The target is a lysozyme inhibitor LprI-like N-terminal domain-containing protein from Enterobacteriaceae, or possibly one domain of it: MKRLPLYLLALLSAPALADNCEKATTQTDLNVCAAADYQQADTAMNASYKKVMDRASVAQRDLLKKAQSAWLNVRDADCAFVSSGANGGNVQPMIESQCLADKTRERAAFLESLTQCEEGDVSCPLPPAP

The starting design is a 72-residue minibinder: SIAILLAAKALEIIKNEPLSEQEWRNYSAYMRWVARQAAKKGPEKARKAQELLREYEKLFKEFLEKQKKKNQ

Every structure and every change in binding described here is computed rather than measured.

The site is mostly helical and draws on two stretches of the target, Leu17 to Asp37 and Val82 to Asp102. The binder meets the first mainly with Ile2, in its opening loop, and with Leu5, Leu6, Lys9 and Ile13 of helix 1. It meets the second mainly with Asn26, Tyr27, Tyr30, Trp33 and Lys41 of helix 2. Each trial makes a mutation in the incumbent, meaning the best binder design so far, and is judged against it.

## Trial 1: p.Tyr27Ile

Tyr27, in binder helix 2, hydrogen-bonds to target Gln27 and rests against target Val91. Our model estimates that p.Tyr27Ile greatly diminishes binding. The variant cannot be placed reliably on the target, so there are no new contacts to read. Isoleucine has neither the ring nor the hydroxyl, and probably cannot span the two target stretches as tyrosine does.

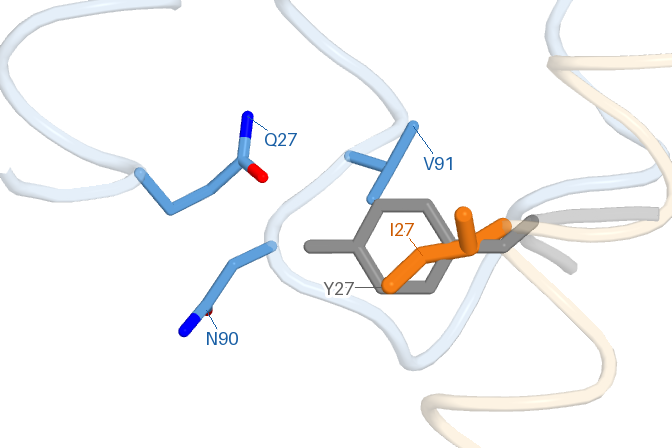
Binder mutation p.Tyr27Ile, with the old side chain in gray, the new one in orange, and target Gln27, Asn90 and Val91 in blue. These views use one predicted model apiece and draw its polar contacts as dashes; the description keeps to bonds found in a majority of the models.

## Trial 2: p.Leu6Lys

Leu6, in binder helix 1, sits against target Ala34, Met94 and Gln98. On a quick pass through the prediction, p.Leu6Lys seems to hurt binding badly. No trustworthy bound arrangement emerges. A plausible reason is the cost of pulling a charged amine out of water into a largely nonpolar patch.

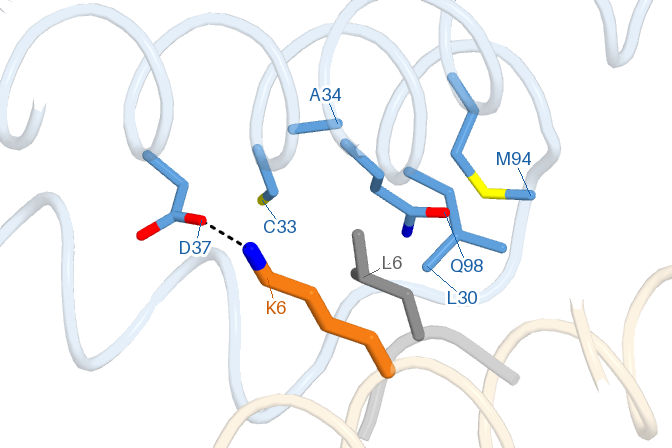
The p.Leu6Lys mutation amid target Leu30, Ala34, Met94 and Gln98.

## Trial 3: p.Ala10Leu

Ala10, in binder helix 1, only grazes target Leu30. The computed verdict on p.Ala10Leu is essentially unchanged binding, and alanine stays. The leucine does settle against target Leu30, a reminder that a fuller contact need not make a better design.

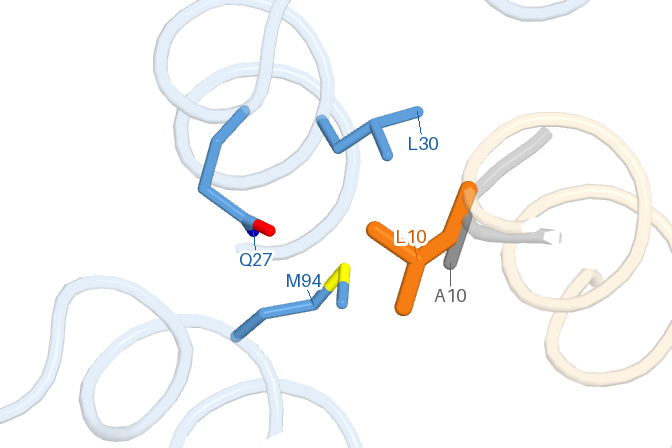
The p.Ala10Leu mutation beside target Gln27, Leu30 and Met94.

## Trial 4: p.Leu6Tyr

An aromatic ring now replaces binder Leu6 at its contact with target Ala34, Met94 and Gln98. Set against the incumbent, the p.Leu6Tyr variant is predicted to bind more weakly. The tyrosine touches target Leu30, Cys33, Ala34 and Gln98 and hydrogen-bonds to the backbone of Cys33 and Ala34, but gives up Met94. Meanwhile binder Leu5 loses target Glu22, and binder Lys9 loses its bond to the target Ala24 backbone. The ring may fit only by nudging helix 1 out of place.

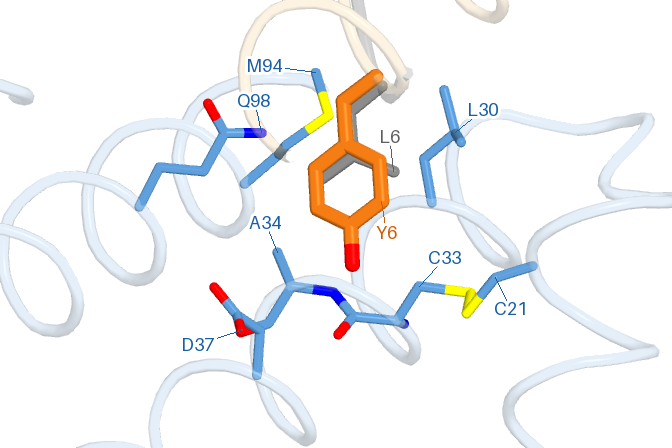
The p.Leu6Tyr mutation amid target Leu30, Cys33, Ala34, Met94 and Gln98.

## Trial 5: p.Tyr27Val

Binder Tyr27, which links target Gln27 and Val91, becomes a small branched residue. With p.Tyr27Val on the binder, predicted binding is far down on the incumbent. The model again finds no dependable placement. Like isoleucine, valine is probably too short to stand in for the ring, and it offers no side-chain hydrogen bond.

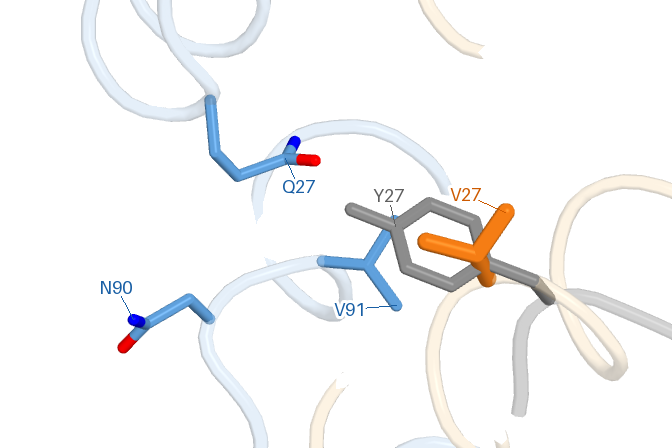
The p.Tyr27Val mutation near target Gln27, Asn90 and Val91.

## Trial 6: p.Trp33Tyr

Trp33, in binder helix 2, lies against target Val82, Gln98 and Cys99. Our model estimates that p.Trp33Tyr greatly boosts binding, and this variant becomes the incumbent. Tyrosine keeps that packing and adds hydrogen bonds to target Asp102 and the target Cys99 backbone. Elsewhere, binder Ile2 picks up target Ala18, while binder Leu6 lets go of target Gln98. The gain likely comes from a ring that still covers the patch while presenting a hydroxyl to polar groups at its edge.

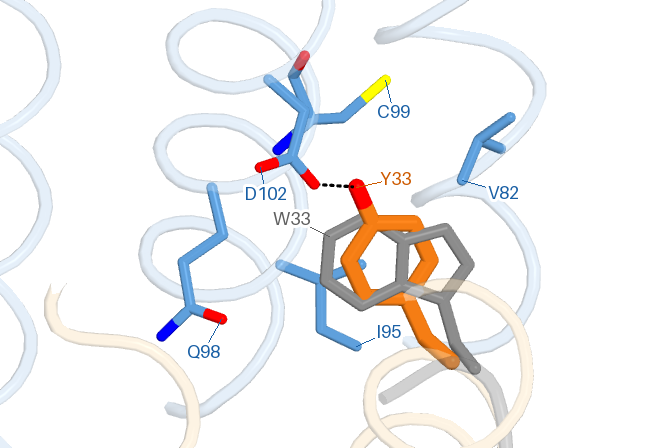
The p.Trp33Tyr mutation with target Val82, Gln98, Cys99 and Asp102.

## Trial 7: p.Gln22Lys

Gln22, in binder helix 2, has no lasting contact with the target. At first glance, p.Gln22Lys seems binding-neutral in the model, and it is not kept. The lysine merely brushes target Asn87, so this position is probably too peripheral for the added charge to matter.

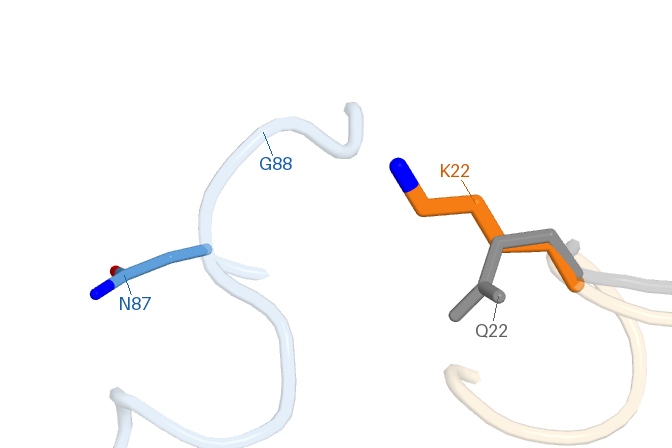
The p.Gln22Lys mutation near target Asn87 and Gly88.

## Trial 8: p.Ile14Val

Ile14, in binder helix 1, likewise makes no consistent target contact. The predicted verdict on p.Ile14Val is much the same binding, so isoleucine remains. Valine also stays clear of the target. Binder Ile2 loses target Ala18 at no evident cost, which suggests that this contact is dispensable.

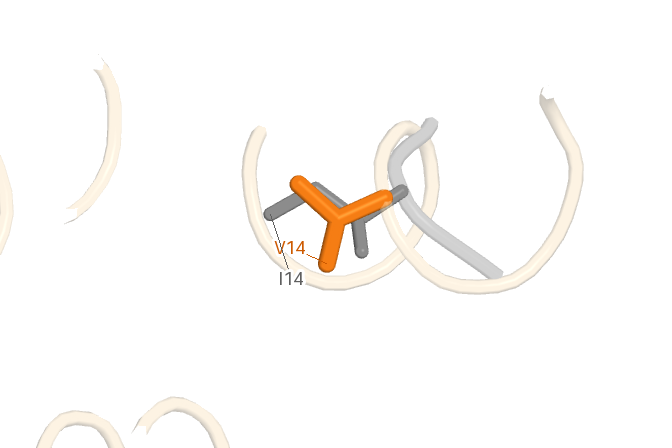
The p.Ile14Val mutation, with no target residue near enough to draw.

## Trial 9: p.Ala10Glu

Binder Ala10, in glancing contact with target Leu30, becomes an acid. Compared with the incumbent, the p.Ala10Glu variant is expected to bind far more weakly. Yet the glutamate hydrogen-bonds to target Gln27 and lies against target Leu30 and Met94, and binder Leu6 regains target Gln98. These contacts do not explain the loss. Since leucine is tolerated here, the likely penalty is burying a carboxylate among nonpolar side chains.

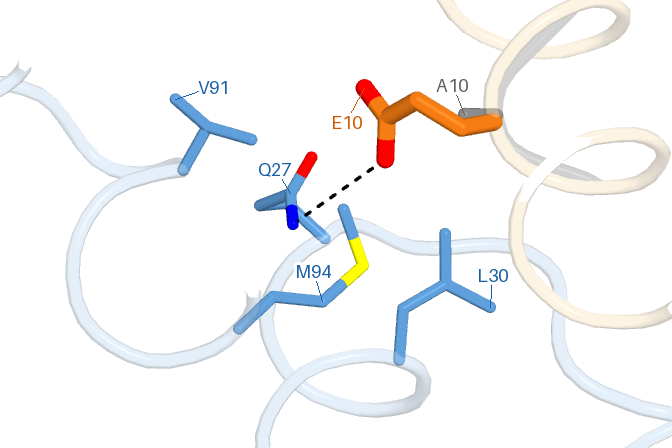
The p.Ala10Glu mutation amid target Gln27, Leu30, Val91 and Met94.

## Trial 10: p.Leu5Gly

Leu5, in binder helix 1, covers target Ala18, Cys21 and Glu22. With p.Leu5Gly on the binder, modelled binding is sharply down relative to the incumbent. Glycine holds no contact with the target, and binder Ile2 loses target Ala18. Uncovering this patch probably accounts for much of the drop, and glycine's flexibility may also loosen the helix.

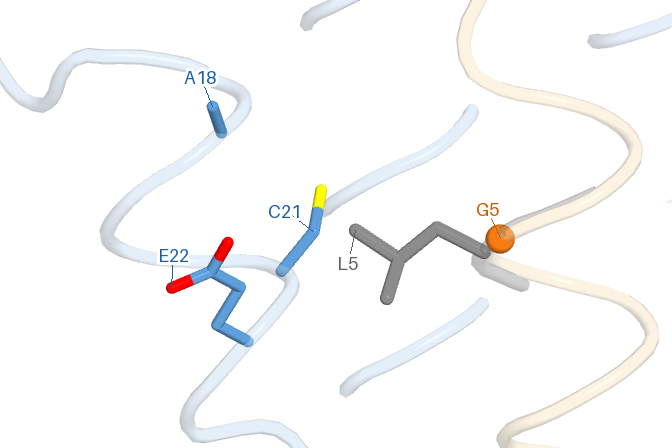
The p.Leu5Gly mutation opposite target Ala18, Cys21 and Glu22.

## Trial 11: p.Ala29Gly

Ala29, in binder helix 2, just reaches target Ile95. Our model estimates that p.Ala29Gly leaves binding about the same, and the incumbent stands. The faint contact disappears, suggesting that the alanine methyl contributes little.

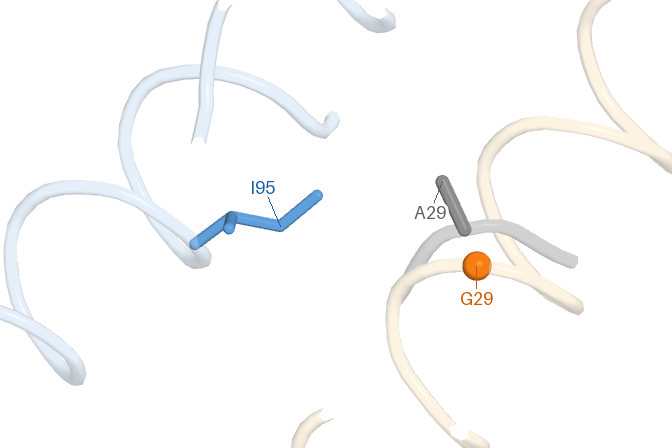
The p.Ala29Gly mutation beside target Ile95.

## Trial 12: p.Ile2Leu

Ile2, in the binder's opening loop, leans on target Ala18, Cys33 and Asp37. On a quick reading of the prediction, p.Ile2Leu seems to hurt binding. Leucine keeps target Ala18 and Asp37 but trades Cys33 for Leu17. Leucine and isoleucine differ only in branching, so the cause may be a subtle matter of fit in this particular design.

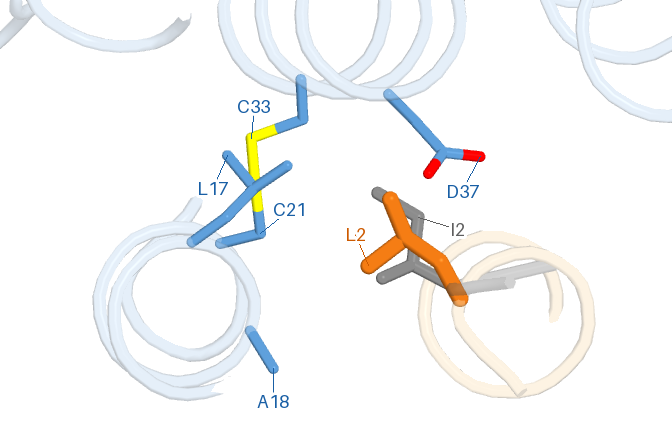
The p.Ile2Leu mutation with target Leu17, Ala18, Cys33 and Asp37.

## Trial 13: p.Ile13Val

Ile13, in binder helix 1, nestles against target Leu30 and the target loop residues Thr25 and Thr26. The computed verdict on p.Ile13Val is reduced binding. Valine retains only Thr26, and binder Ile2 again loses target Ala18. One carbon shorter, valine apparently cannot reach across both loop and helix.

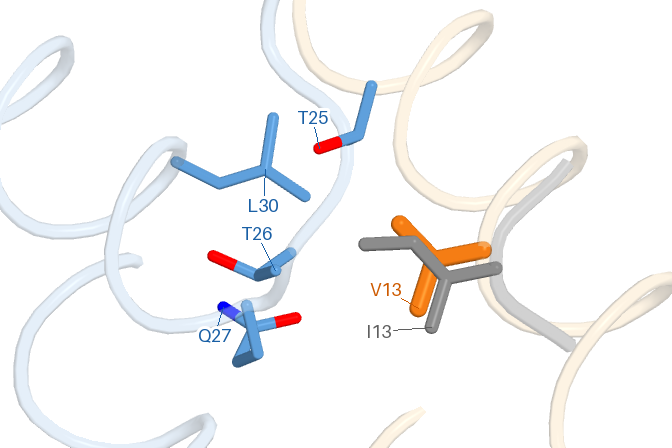
The p.Ile13Val mutation near target Thr25, Thr26 and Leu30.

## Trial 14: p.Tyr27Ser

In the incumbent, binder Tyr27 lies against target Gln27 and Val91 and hydrogen-bonds to the former. Next to that design, the p.Tyr27Ser variant is predicted to bind much more weakly. Serine only skims target Val91 and makes no bond to Gln27. A hydroxyl seems of little use here without the ring that carries it across the gap and supplies packing.

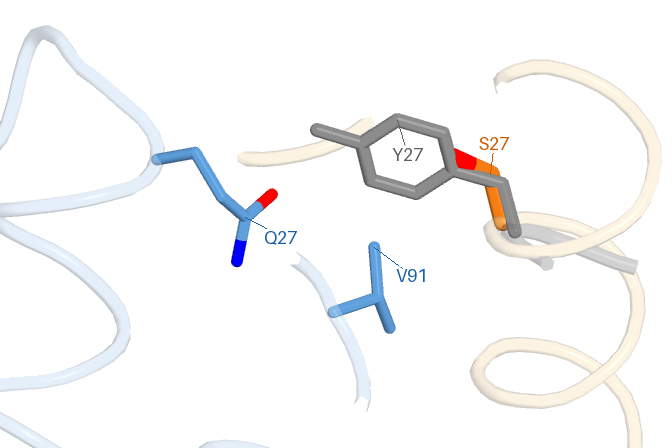
The p.Tyr27Ser mutation opposite target Gln27 and Val91.

## Trial 15: p.Ala29Val

Binder Ala29, lightly touching target Ile95, gains two methyl groups. With p.Ala29Val on the binder, predicted binding is up, and the variant, which also carries Tyr33, becomes the incumbent. Valine fits against target Gly85 and Ile95. Having no side chain, Gly85 probably leaves a hollow that valine can fill and that alanine and glycine cannot.

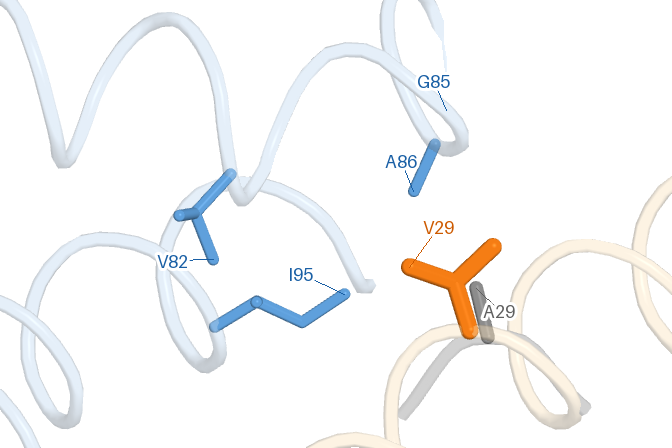
The p.Ala29Val mutation amid target Val82, Gly85, Ala86 and Ile95.

## Trial 16: p.Ile2Leu

In the new incumbent, binder Ile2 touches target Cys33 and Asp37. Our model estimates that p.Ile2Leu hardly changes binding this time, and isoleucine stays. Leucine keeps target Asp37 and exchanges Cys33 for Cys21. Because Cys33 is lost here too, that loss alone cannot explain trial 12. The effect of a mutation can depend on the design that receives it.

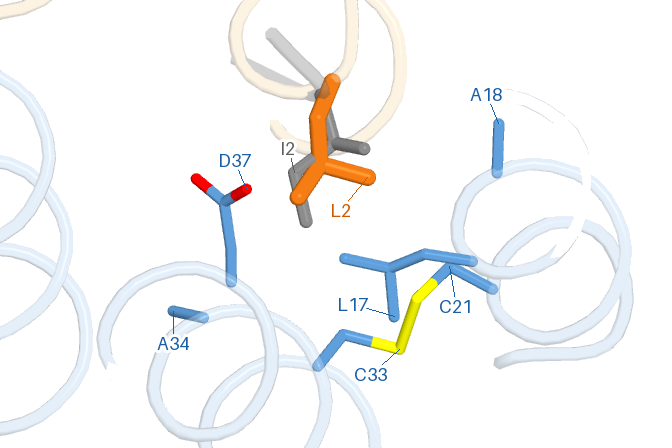
The p.Ile2Leu mutation with target Ala18, Cys21, Cys33 and Asp37.

## Trial 17: p.Lys9Met

Lys9, in binder helix 1, runs along target Glu22 and Leu30 and hydrogen-bonds to the Glu22 backbone. On a quick pass, p.Lys9Met seems to hurt modelled binding, so lysine is retained. Methionine preserves the packing but not the hydrogen bond. Binder Leu5 also loses target Ala18, and binder Leu6 swaps target Cys33 for Gln98. The lysine amine plausibly tethers helix 1 in a way that a nonpolar chain of similar length cannot.

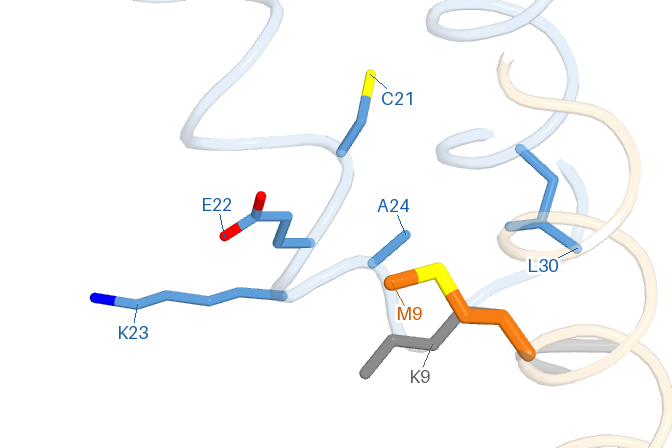
The p.Lys9Met mutation near target Glu22, Ala24 and Leu30.

## The final design and what the target wants

The best design carries p.Trp33Tyr and p.Ala29Val and is predicted to bind far better than the start, through a confidently modelled interface: SIAILLAAKALEIIKNEPLSEQEWRNYSVYMRYVARQAAKKGPEKARKAQELLREYEKLFKEFLEKQKKKNQ

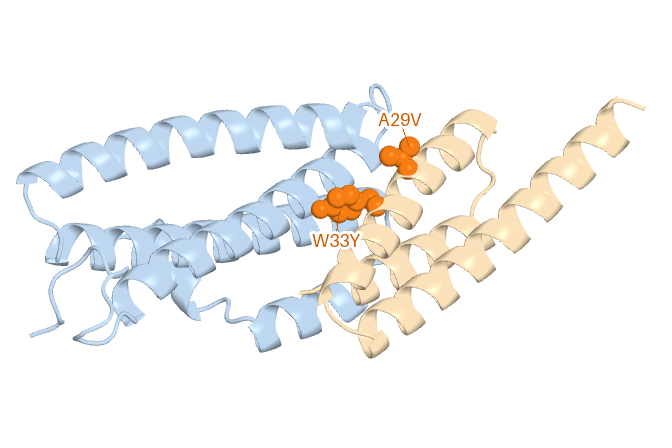
The whole final complex, with the target in pale blue, the binder in pale orange, and the side chains from p.Ala29Val and p.Trp33Tyr as orange spheres.

On binder helix 2, the predictions favor aromatic side chains with a polar tip. Tyr33 covers target Val82, Gln98 and Cys99 while hydrogen-bonding to target Asp102 and the backbone of Gln98 and Cys99. Binder Tyr27 bridges target Gln27 and Val91, and isoleucine, valine and serine all fall far short there. Between these tyrosines, a compact hydrophobic valine at binder position 29 fills the space by target Gly85 and Ile95.

The same helix makes other contacts whose importance is untested. Binder Tyr30 lies on target Met94, Ile95 and Gln98 and hydrogen-bonds to the last, binder Asn26 meets target Ala86 and Val91, and binder Lys41 forms a salt bridge with target Asp102.

On binder helix 1, the predictions favor well-fitted aliphatic side chains: Leu5 over target Ala18, Cys21 and Glu22, Leu6 against target Cys33 and Ala34, and Ile13 across target Thr25, Thr26 and Leu30. They also favor binder Lys9, whose amine reaches the target backbone. In the binder's opening loop, isoleucine at position 2 does at least as well as leucine, while the mutations tried at binder positions 14 and 22 make little difference.

The predictions argue against shrinking binder positions 5, 13 or 27, putting a bulky ring at position 6, or removing the amine at position 9. They also argue against bringing charge to the nonpolar surface around target Leu30, Ala34 and Met94, as lysine at binder position 6 or glutamate at position 10 would, even when a new hydrogen bond comes with it.